# A minibinder against a PadR-like transcriptional regulator from Chloroflexota

The binder covers a surface of this PadR-like family protein made up of a helical face, neighboring strands and a loop rich in glycine and proline. Structures and outcomes are all computer predictions, and none has been measured.

Target sequence: MPRGRGPGRGAGRGGPGHGFRGGACPRRINRFLEPCLLLLLRGDASHGYNLLEALGQFGFAPGSVDASVVYRVLREMEESGWVSSCWDTAGSGPPRRVYTVTADGEGYLAAWVNDLRSTRDELEQFIAAYARQDGDRAGSDTP

Starting binder, 70 residues: SEEEEYEKYRYNFPEEAEDFIEFLLENAKNLSEEDRRKLKAIYERIKETGELSKEDMLELLRIWRRIKAQ

The two are predicted to dock like this:
């Protein structure tokens, strides 16, 4: 079993998206960096040097996540048993730390994906409800 | 060129370089006293600045190549 809390929708306050802050409404998913890194590591980004660039596809603005934070999260996931690492000394340059997603990490990622699907469906319901109310209030003129 | 080697071999995480230097200081056989001093100096600069400079990355590469050549 993974250490720590389960994927995004825990017993604590707020569940997924708990990272939302204040009156601005940016999308903030608590601990979202974890599943993003696991997904990237499943692909060909098993070494660390492409991870920062690749995070952009998940909505991380350039410069919004620094290298120290990413490395710390990788270390923490290794401590939790979701990834493992070793030094790859086979290349012509200095050794690289290679990260591999473990079976527990695959399970944690899968649980994250299931929770994200539920969250997506809930958000769609909210947006639909708003649109229905807005149409009703506008007194729709459409024939 | 040095720019090309730096881009090819640089660590994206200064902390990874710290971990590698610790690994070398603890485990490398035949590490010269001069290279040991250089590794310690690079390590301290990363600790102080939070960054791994281009010059230090290239020196780390040179030290690694000396270790491999032995």
């Amino acid at each position: 079993m993974p250490r720590g809390r389960g994927p995004g929708r825990g017993a604590g306050r707020g569940g997924p998206g708990h990272g939302f802050r204040g009156g601005a409404c940016p999308r903030r998913i608590n601990r979202f960096l974890e599943p993003c890194l696991l997904l990237l590591l499943r692909g060909d980004a098993s070494h660390g040097y492409n991870l920062l660039e690749a995070l952009g596809q998940f909505g991380f603005a350039p410069g919004s996540v620094d290298a120290s934070v990413v490395y710390r999260v990788l270390r923490e996931m290794e401590e939790s048993g979701w990834v493992s690492s070793c030094w790859d000394t086979a290349g012509s340059g200095p050794p690289r730390r290679v990260y591999t997603v473990t079976a527990d990490g695959e399970g944690y990622l899968a649980a994250w994906v299931n929770d994200l699907r539920s969250t997506r469906d809930e958000l769609e319901q909210f947006i639909a409800a708003y649109a229905r109310q807005d149409g009703d209030r506008a007194g729709s003129d459409t024939p | 060129s040095e720019e090309e080697e730096y881009e090819k071999y640089r660590y994206n995480f200064p902390e990874e370089a710290e971990d590698f230097i610790e690994f070398l200081l603890e485990n490398a056989k035949n590490l010269s006293e001069e290279d040991r001093r250089k590794l310690k100096a690079i390590y301290e600069r990363i600790k102080e600045t939070g960054e791994l400079s281009k010059e230090d990355m290239l020196e780390l590469l040179r030290i690694w190549r000396r270790i491999k050549a032995q």

The target's helical face includes L52, A67, S68, Y71 and R75. Its strands carry W87, R96 and R97, and its loop runs through T89 to P95. Each candidate mutates the baseline, the best binder so far, and is compared with it.

## The loop after helix 1 and the face of helix 2

F13K, F23N and K68R are predicted to loosen the binder's hold on the target. Binder F13 originally lies against target L52, A67, V70, Y71 and L74, a mostly nonpolar patch that may suit lysine poorly. F23 grazes target W87, and K68 hydrogen-bonds to the target's G91 backbone. The candidate cannot be placed reliably, so its contacts are unknown.

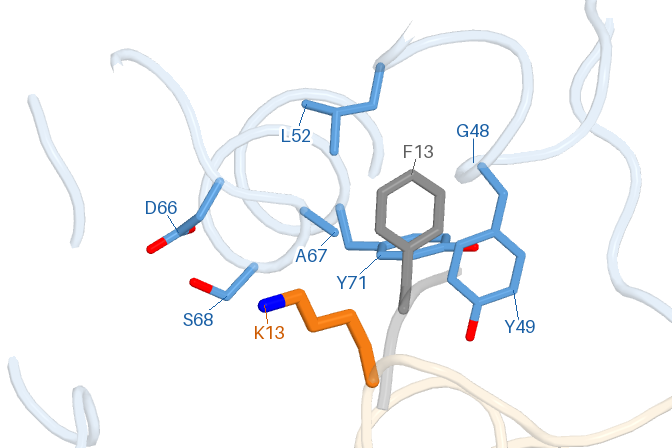
F13K near target L52, A67 and Y71, with the old side chain in gray, the new in orange and target residues in blue. These views use one predicted model apiece and draw its polar contacts as dashes; a bond that most other predictions lack is treated as absent in the text.

The variant with F20Y, E44R and I67V shows essentially no change in computed affinity. Tyrosine keeps the phenylalanine's contacts with target W87 and P95, while positions 44 and 67 stay off the interface. The baseline is retained.

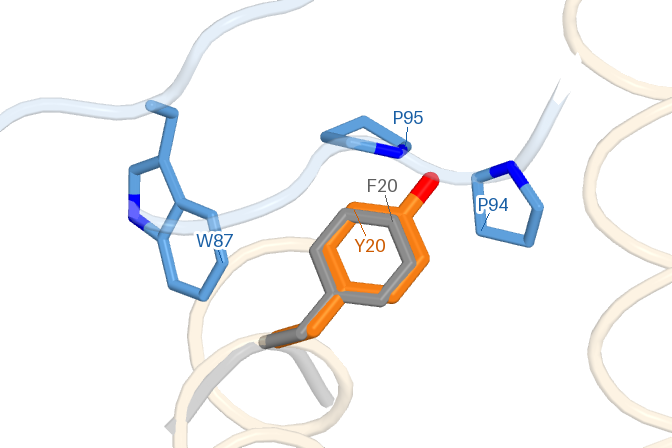
F20Y beside target W87, P94 and P95.

With F20A, F23Y and L58K, binding is expected to increase. A20 keeps target W87 but releases P95, while Y23 reaches W87, T89 and P95, well beyond the glancing contact of F23. Binder L24 also meets P95, and binder E16 gains a salt bridge to target R96. K58 stays clear of the target. Shrinking position 20 may make room for the tyrosine, although the effects are not separated. All three mutations enter the baseline.

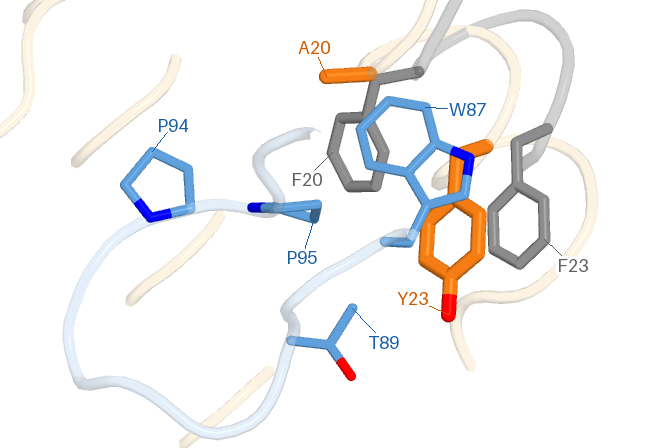
F20A and F23Y with target W87, T89, P94 and P95.

Y11K with Y23I is flagged for a large predicted loss of affinity. Binder Y11 had rested against target P94, P95 and R96 and hydrogen-bonded to the P95 backbone, while Y23 covered W87, T89 and P95. Both rings are removed together, and no dependable model of the complex results.

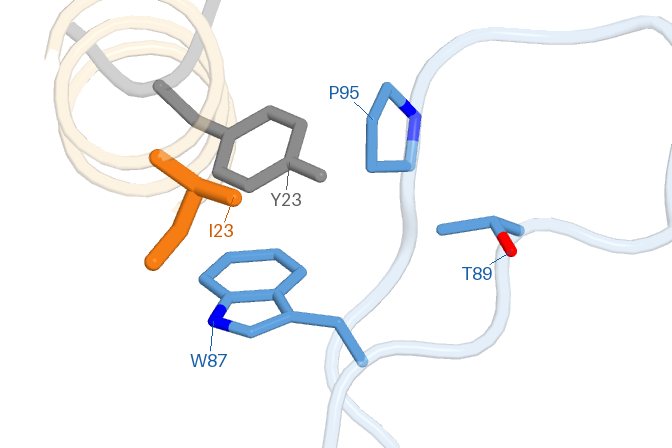
Y23I near target W87, T89 and P95.

N12E and F13Y tighten the modelled hold. Binder N12 only brushes target Y49, N50 and A67 at this stage, and E12 makes no lasting contact. Position 13 gives up target L52 and Y71, keeping A67. These reduced contacts do not explain the gain. Both mutations are carried forward.

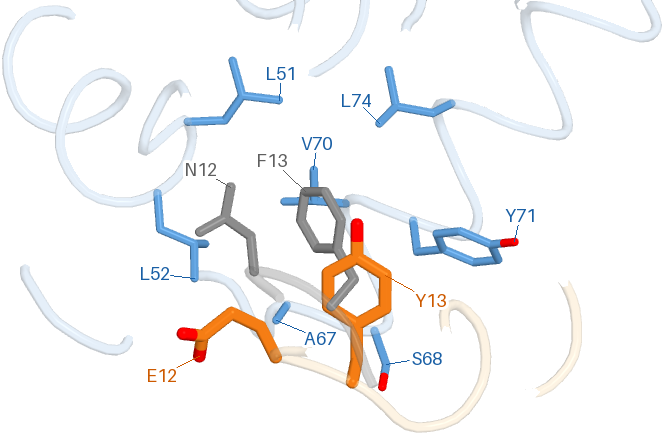
F13Y and N12E with target L52, A67, V70 and Y71.

## Contacts along the target's loop and strands

The variant with R10N, E16D and A20S shows a large loss in computed affinity. N10 keeps its hydrogen bond to target R96, which uses the binder's backbone. S20 trades contact with target W87 for a hydrogen bond to the P95 backbone. D16 loses the salt bridge to R96, plausibly because aspartate is shorter than glutamate.

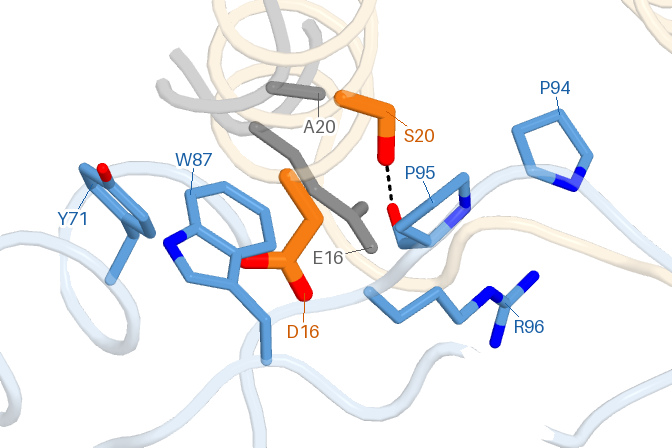
A20S and E16D with target Y71, W87, P95 and R96.

Once Y11Q, Y13M and W64F are introduced, binding is expected to fall sharply. Binder W64 had spread across target T89, G93, P94 and P95 and hydrogen-bonded to the G93 backbone. Phenylalanine is smaller and lacks the indole NH donor. The rings at 11 and 13 also go, and without a trustworthy placement the blame cannot be divided.

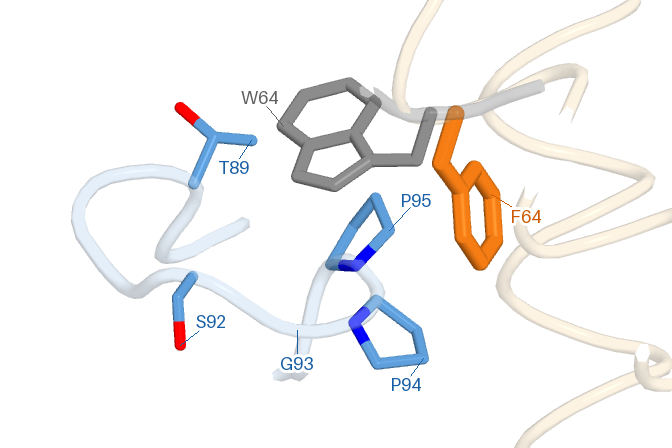
W64F beside target T89, G93, P94 and P95.

R10Y, Y11D and W64L are flagged for a steep predicted drop in affinity. D11 disengages, and L64 keeps only target G93 and P94, without the hydrogen bond. The binder shifts, and its Y9 leaves target S92 and G93. Y10 trades the backbone bond to target R96 for contacts with P94 and P95, which appear not to compensate.

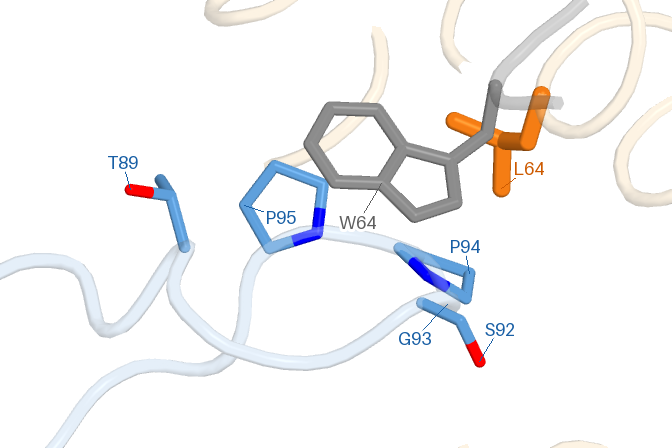
W64L beside target G93, P94 and P95.

Y23K leaves the predicted hold looser. Lysine still touches target W87 but loses T89 and P95, while binder A20 and W64 lose W87 and T89, respectively. This lone mutation suggests that a broad ring spans the target's strand and loop better than a flexible, charged chain.

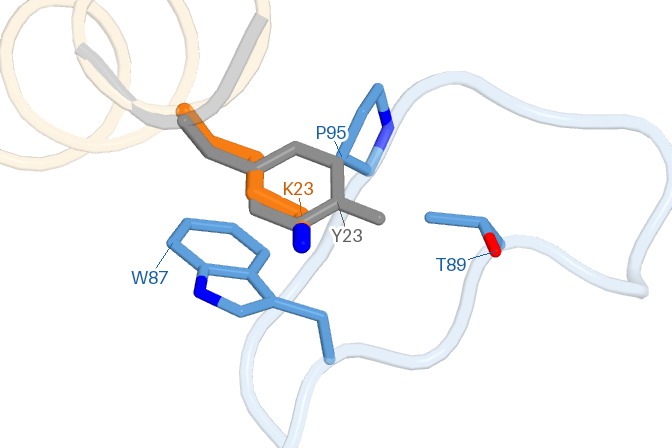
Y23K with target W87, T89 and P95.

The variant with Y9T and E16K shows a large loss in modelled affinity, and its position on the target is uncertain. Binder Y9 had hydrogen-bonded to target S92 and lain along S92, G93 and P94, a stretch threonine is probably too short to cover. K16 puts a positive charge in place of the partner of target R96.

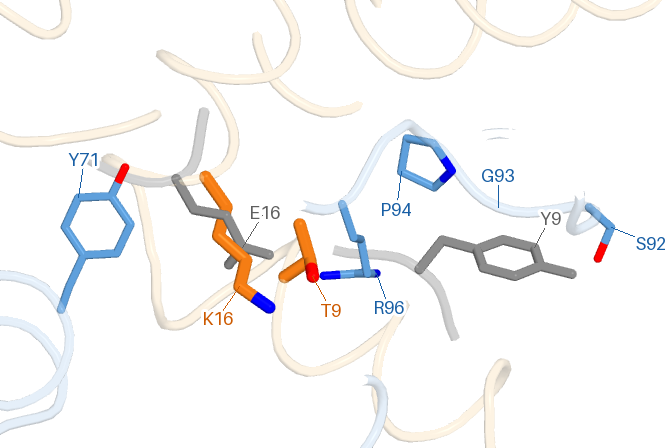
Y9T and E16K, with the variant laid onto the earlier design's pose, near target S92, P94 and R96.

## The helical patch and binder helix 3

With Y13F, A20Y and Y23F, binding is expected to decrease. F13 extends from target A67 to L51, L52, V70, Y71 and L74, and Y20 adds P95 to its W87 contact. However, F23 disengages, binder L24 leaves P95, and the salt bridge from binder E16 to target R96 disappears. Wider coverage of the helical patch does not appear to offset these losses.

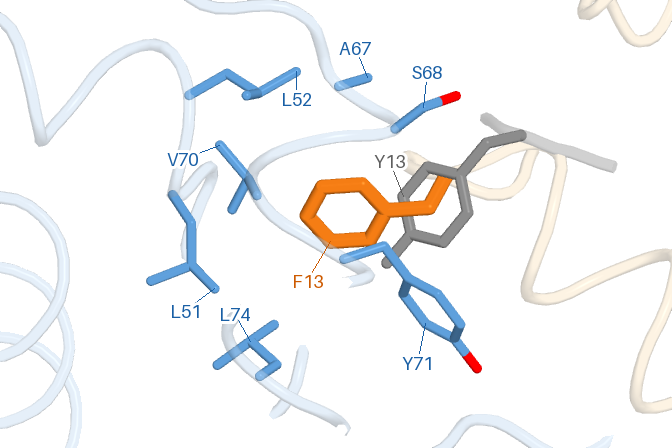
Y13F with target L51, L52, A67, V70, Y71 and L74.

A41E is flagged as probably neutral for predicted affinity. Neither alanine nor glutamate at this helix 3 position engages the target, and the baseline keeps A41.

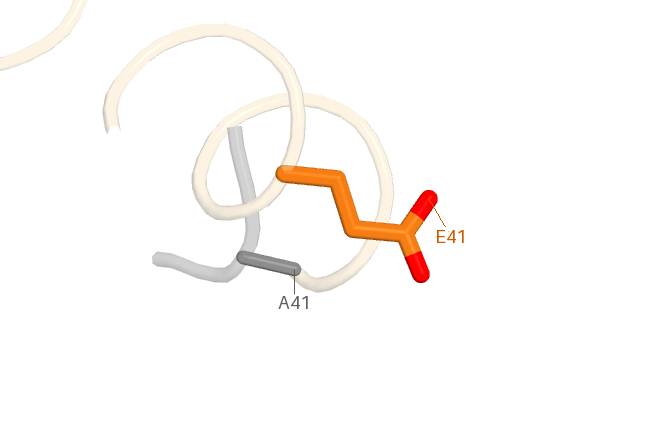
A41E, with no target residue close enough to be drawn.

Y13A makes the predicted hold much tighter. Tyrosine touched only target A67, whereas alanine meets both A67 and Y71. A methyl group may let the binder loop settle against this helix without having to accommodate a ring. A13 joins the baseline.

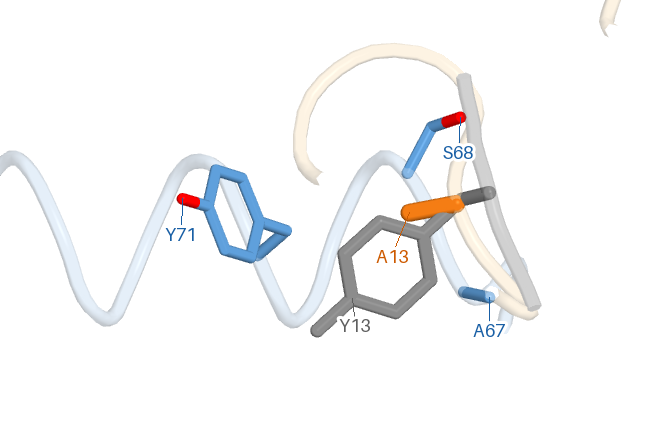
Y13A with target A67, S68 and Y71.

## Binder positions 11 to 24 across the target surface

The variant with Y11W, A13Y and M57W shows a large loss in computed affinity. W11 keeps target P94 but loses R96 and the hydrogen bond to the P95 backbone. Y13 meets the same target residues as alanine, and W57 turns a marginal contact with P94 into a fuller one. Binder Y9 and E15 also lose contacts. Restoring Y13 reverses the preceding gain's mutation and probably contributes.

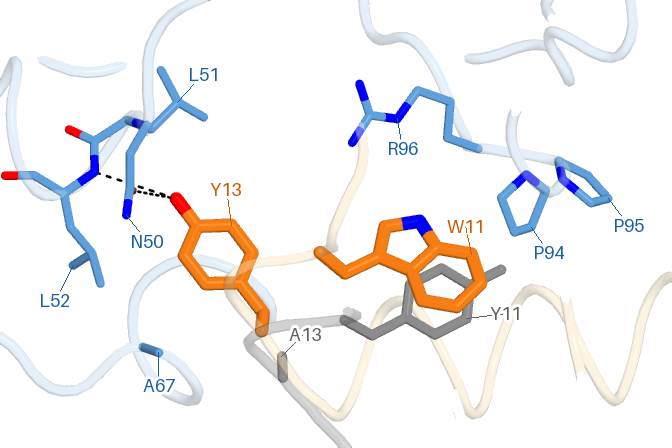
A13Y and Y11W with target A67, P94, P95 and R96.

Once A20L and Y23D are introduced, binding is expected to decrease greatly. L20 adds target P95 to its W87 contact, but D23 merely skims W87, and binder L24 loses P95. A short carboxylate seems a poor substitute for tyrosine on this largely nonpolar surface.

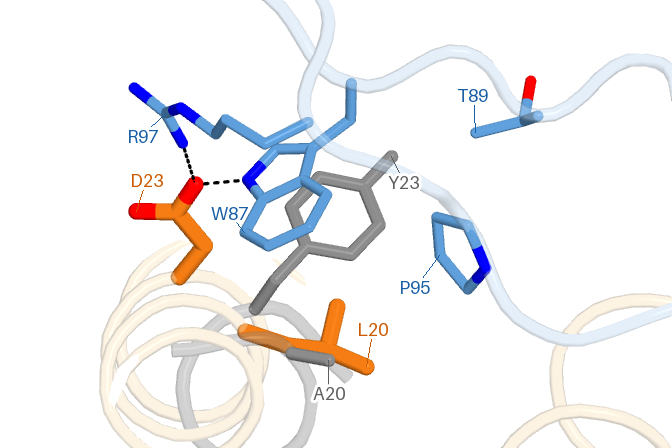
Y23D and A20L with target W87, T89 and P95.

E15T, E16Y and L24H are flagged for a large predicted loss of affinity. The mutations remove binder E15, which hydrogen-bonds to target S68, E16, which pairs with target R96, and L24, which touches target P95. Losing both acids beside an arginine-rich surface may be costly, but no reliable complex is available to check this.

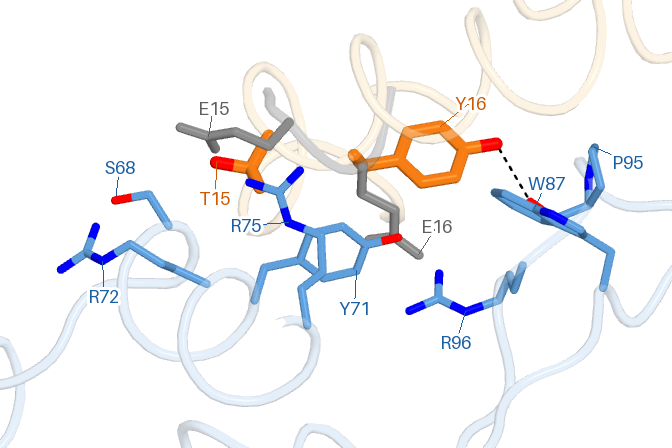
E16Y and E15T near target S68, Y71, R75 and R96.

Y11K alone leaves the modelled hold much looser. Lysine keeps none of the tyrosine's contacts with target P94, P95 and R96, and binder Y9 slips off S92 and G93. Y11 therefore appears to anchor this segment and help position its neighbor.

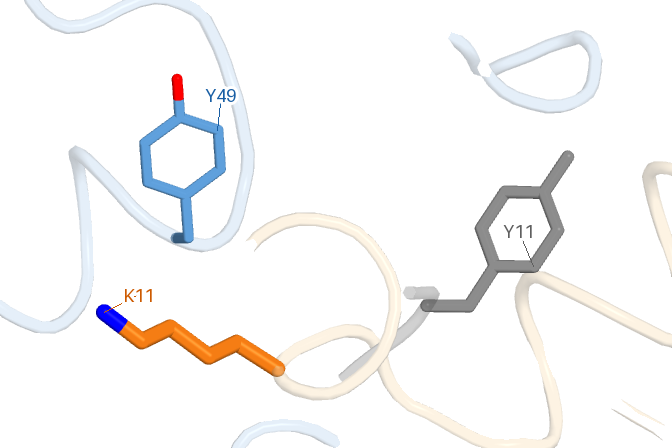
Y11K near target Y49, with the old binder laid onto the new pose.

The variant with A20F and Y23Q shows a large loss in computed affinity. F20 reaches target W87 and P95, but Q23 hardly meets W87. Binder L24 loses P95, and binder W64 loses G93 and P94. Again, bulk at position 20 does not seem to replace the tyrosine at 23.

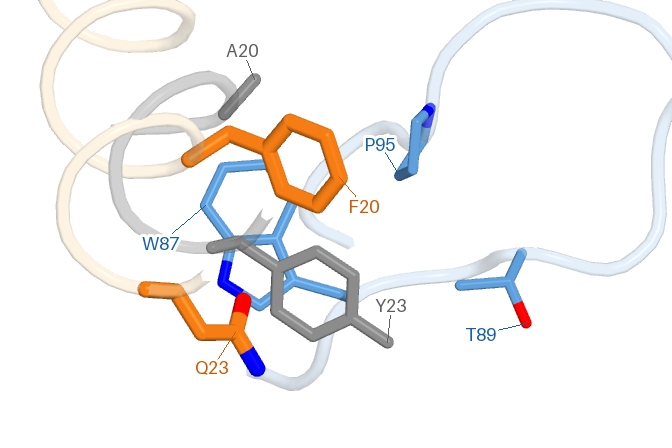
Y23Q and A20F with target W87, T89 and P95.

## The complete interface

The best design is the Y13A candidate, which differs from the start by N12E, F13A, F20A, F23Y and L58K. Its interface is modelled with confidence, and it is predicted to bind far better than the starting design.

Final binder: SEEEEYEKYRYEAPEEAEDAIEYLLENAKNLSEEDRRKLKAIYERIKETGELSKEDMKELLRIWRRIKAQ

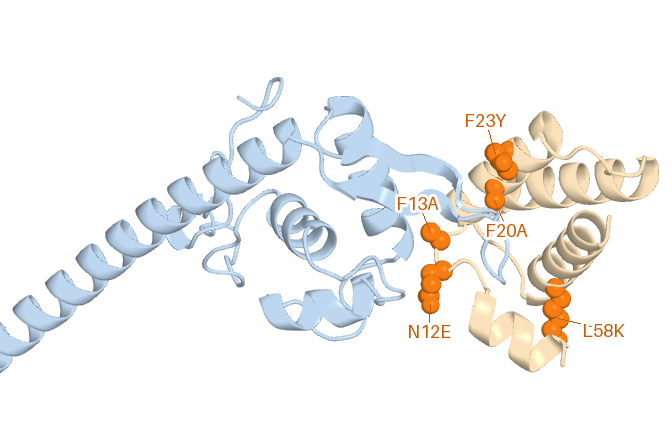
The whole final complex, with the target in pale blue, the binder in pale orange and side chains that differ from the start as orange spheres.

The predictions favor aromatic side chains around the target's loop and W87. Single mutations support tyrosine at binder position 11, against target P94 and R96, and at 23, across target W87, T89 and P95. Binder Y9 and W64 add ring contacts and hydrogen bonds along the loop, with L24 and L61 against its prolines. Their support is less direct, coming from contacts or combined mutations.

Alanine is favored at binder position 13, facing target A67 and Y71, and accompanies Y23 well at position 20. Acidic residues complete the modelled interface: binder E15 bonds to target S68, E16 pairs with R96, and D19, never mutated, pairs with R75 and R97.

The predictions argue against lysine at 11 or 23 and tyrosine at 13. More tentatively, they disfavor shortening E16, reversing its charge, shrinking W64, or trading Y23 for a larger residue at 20.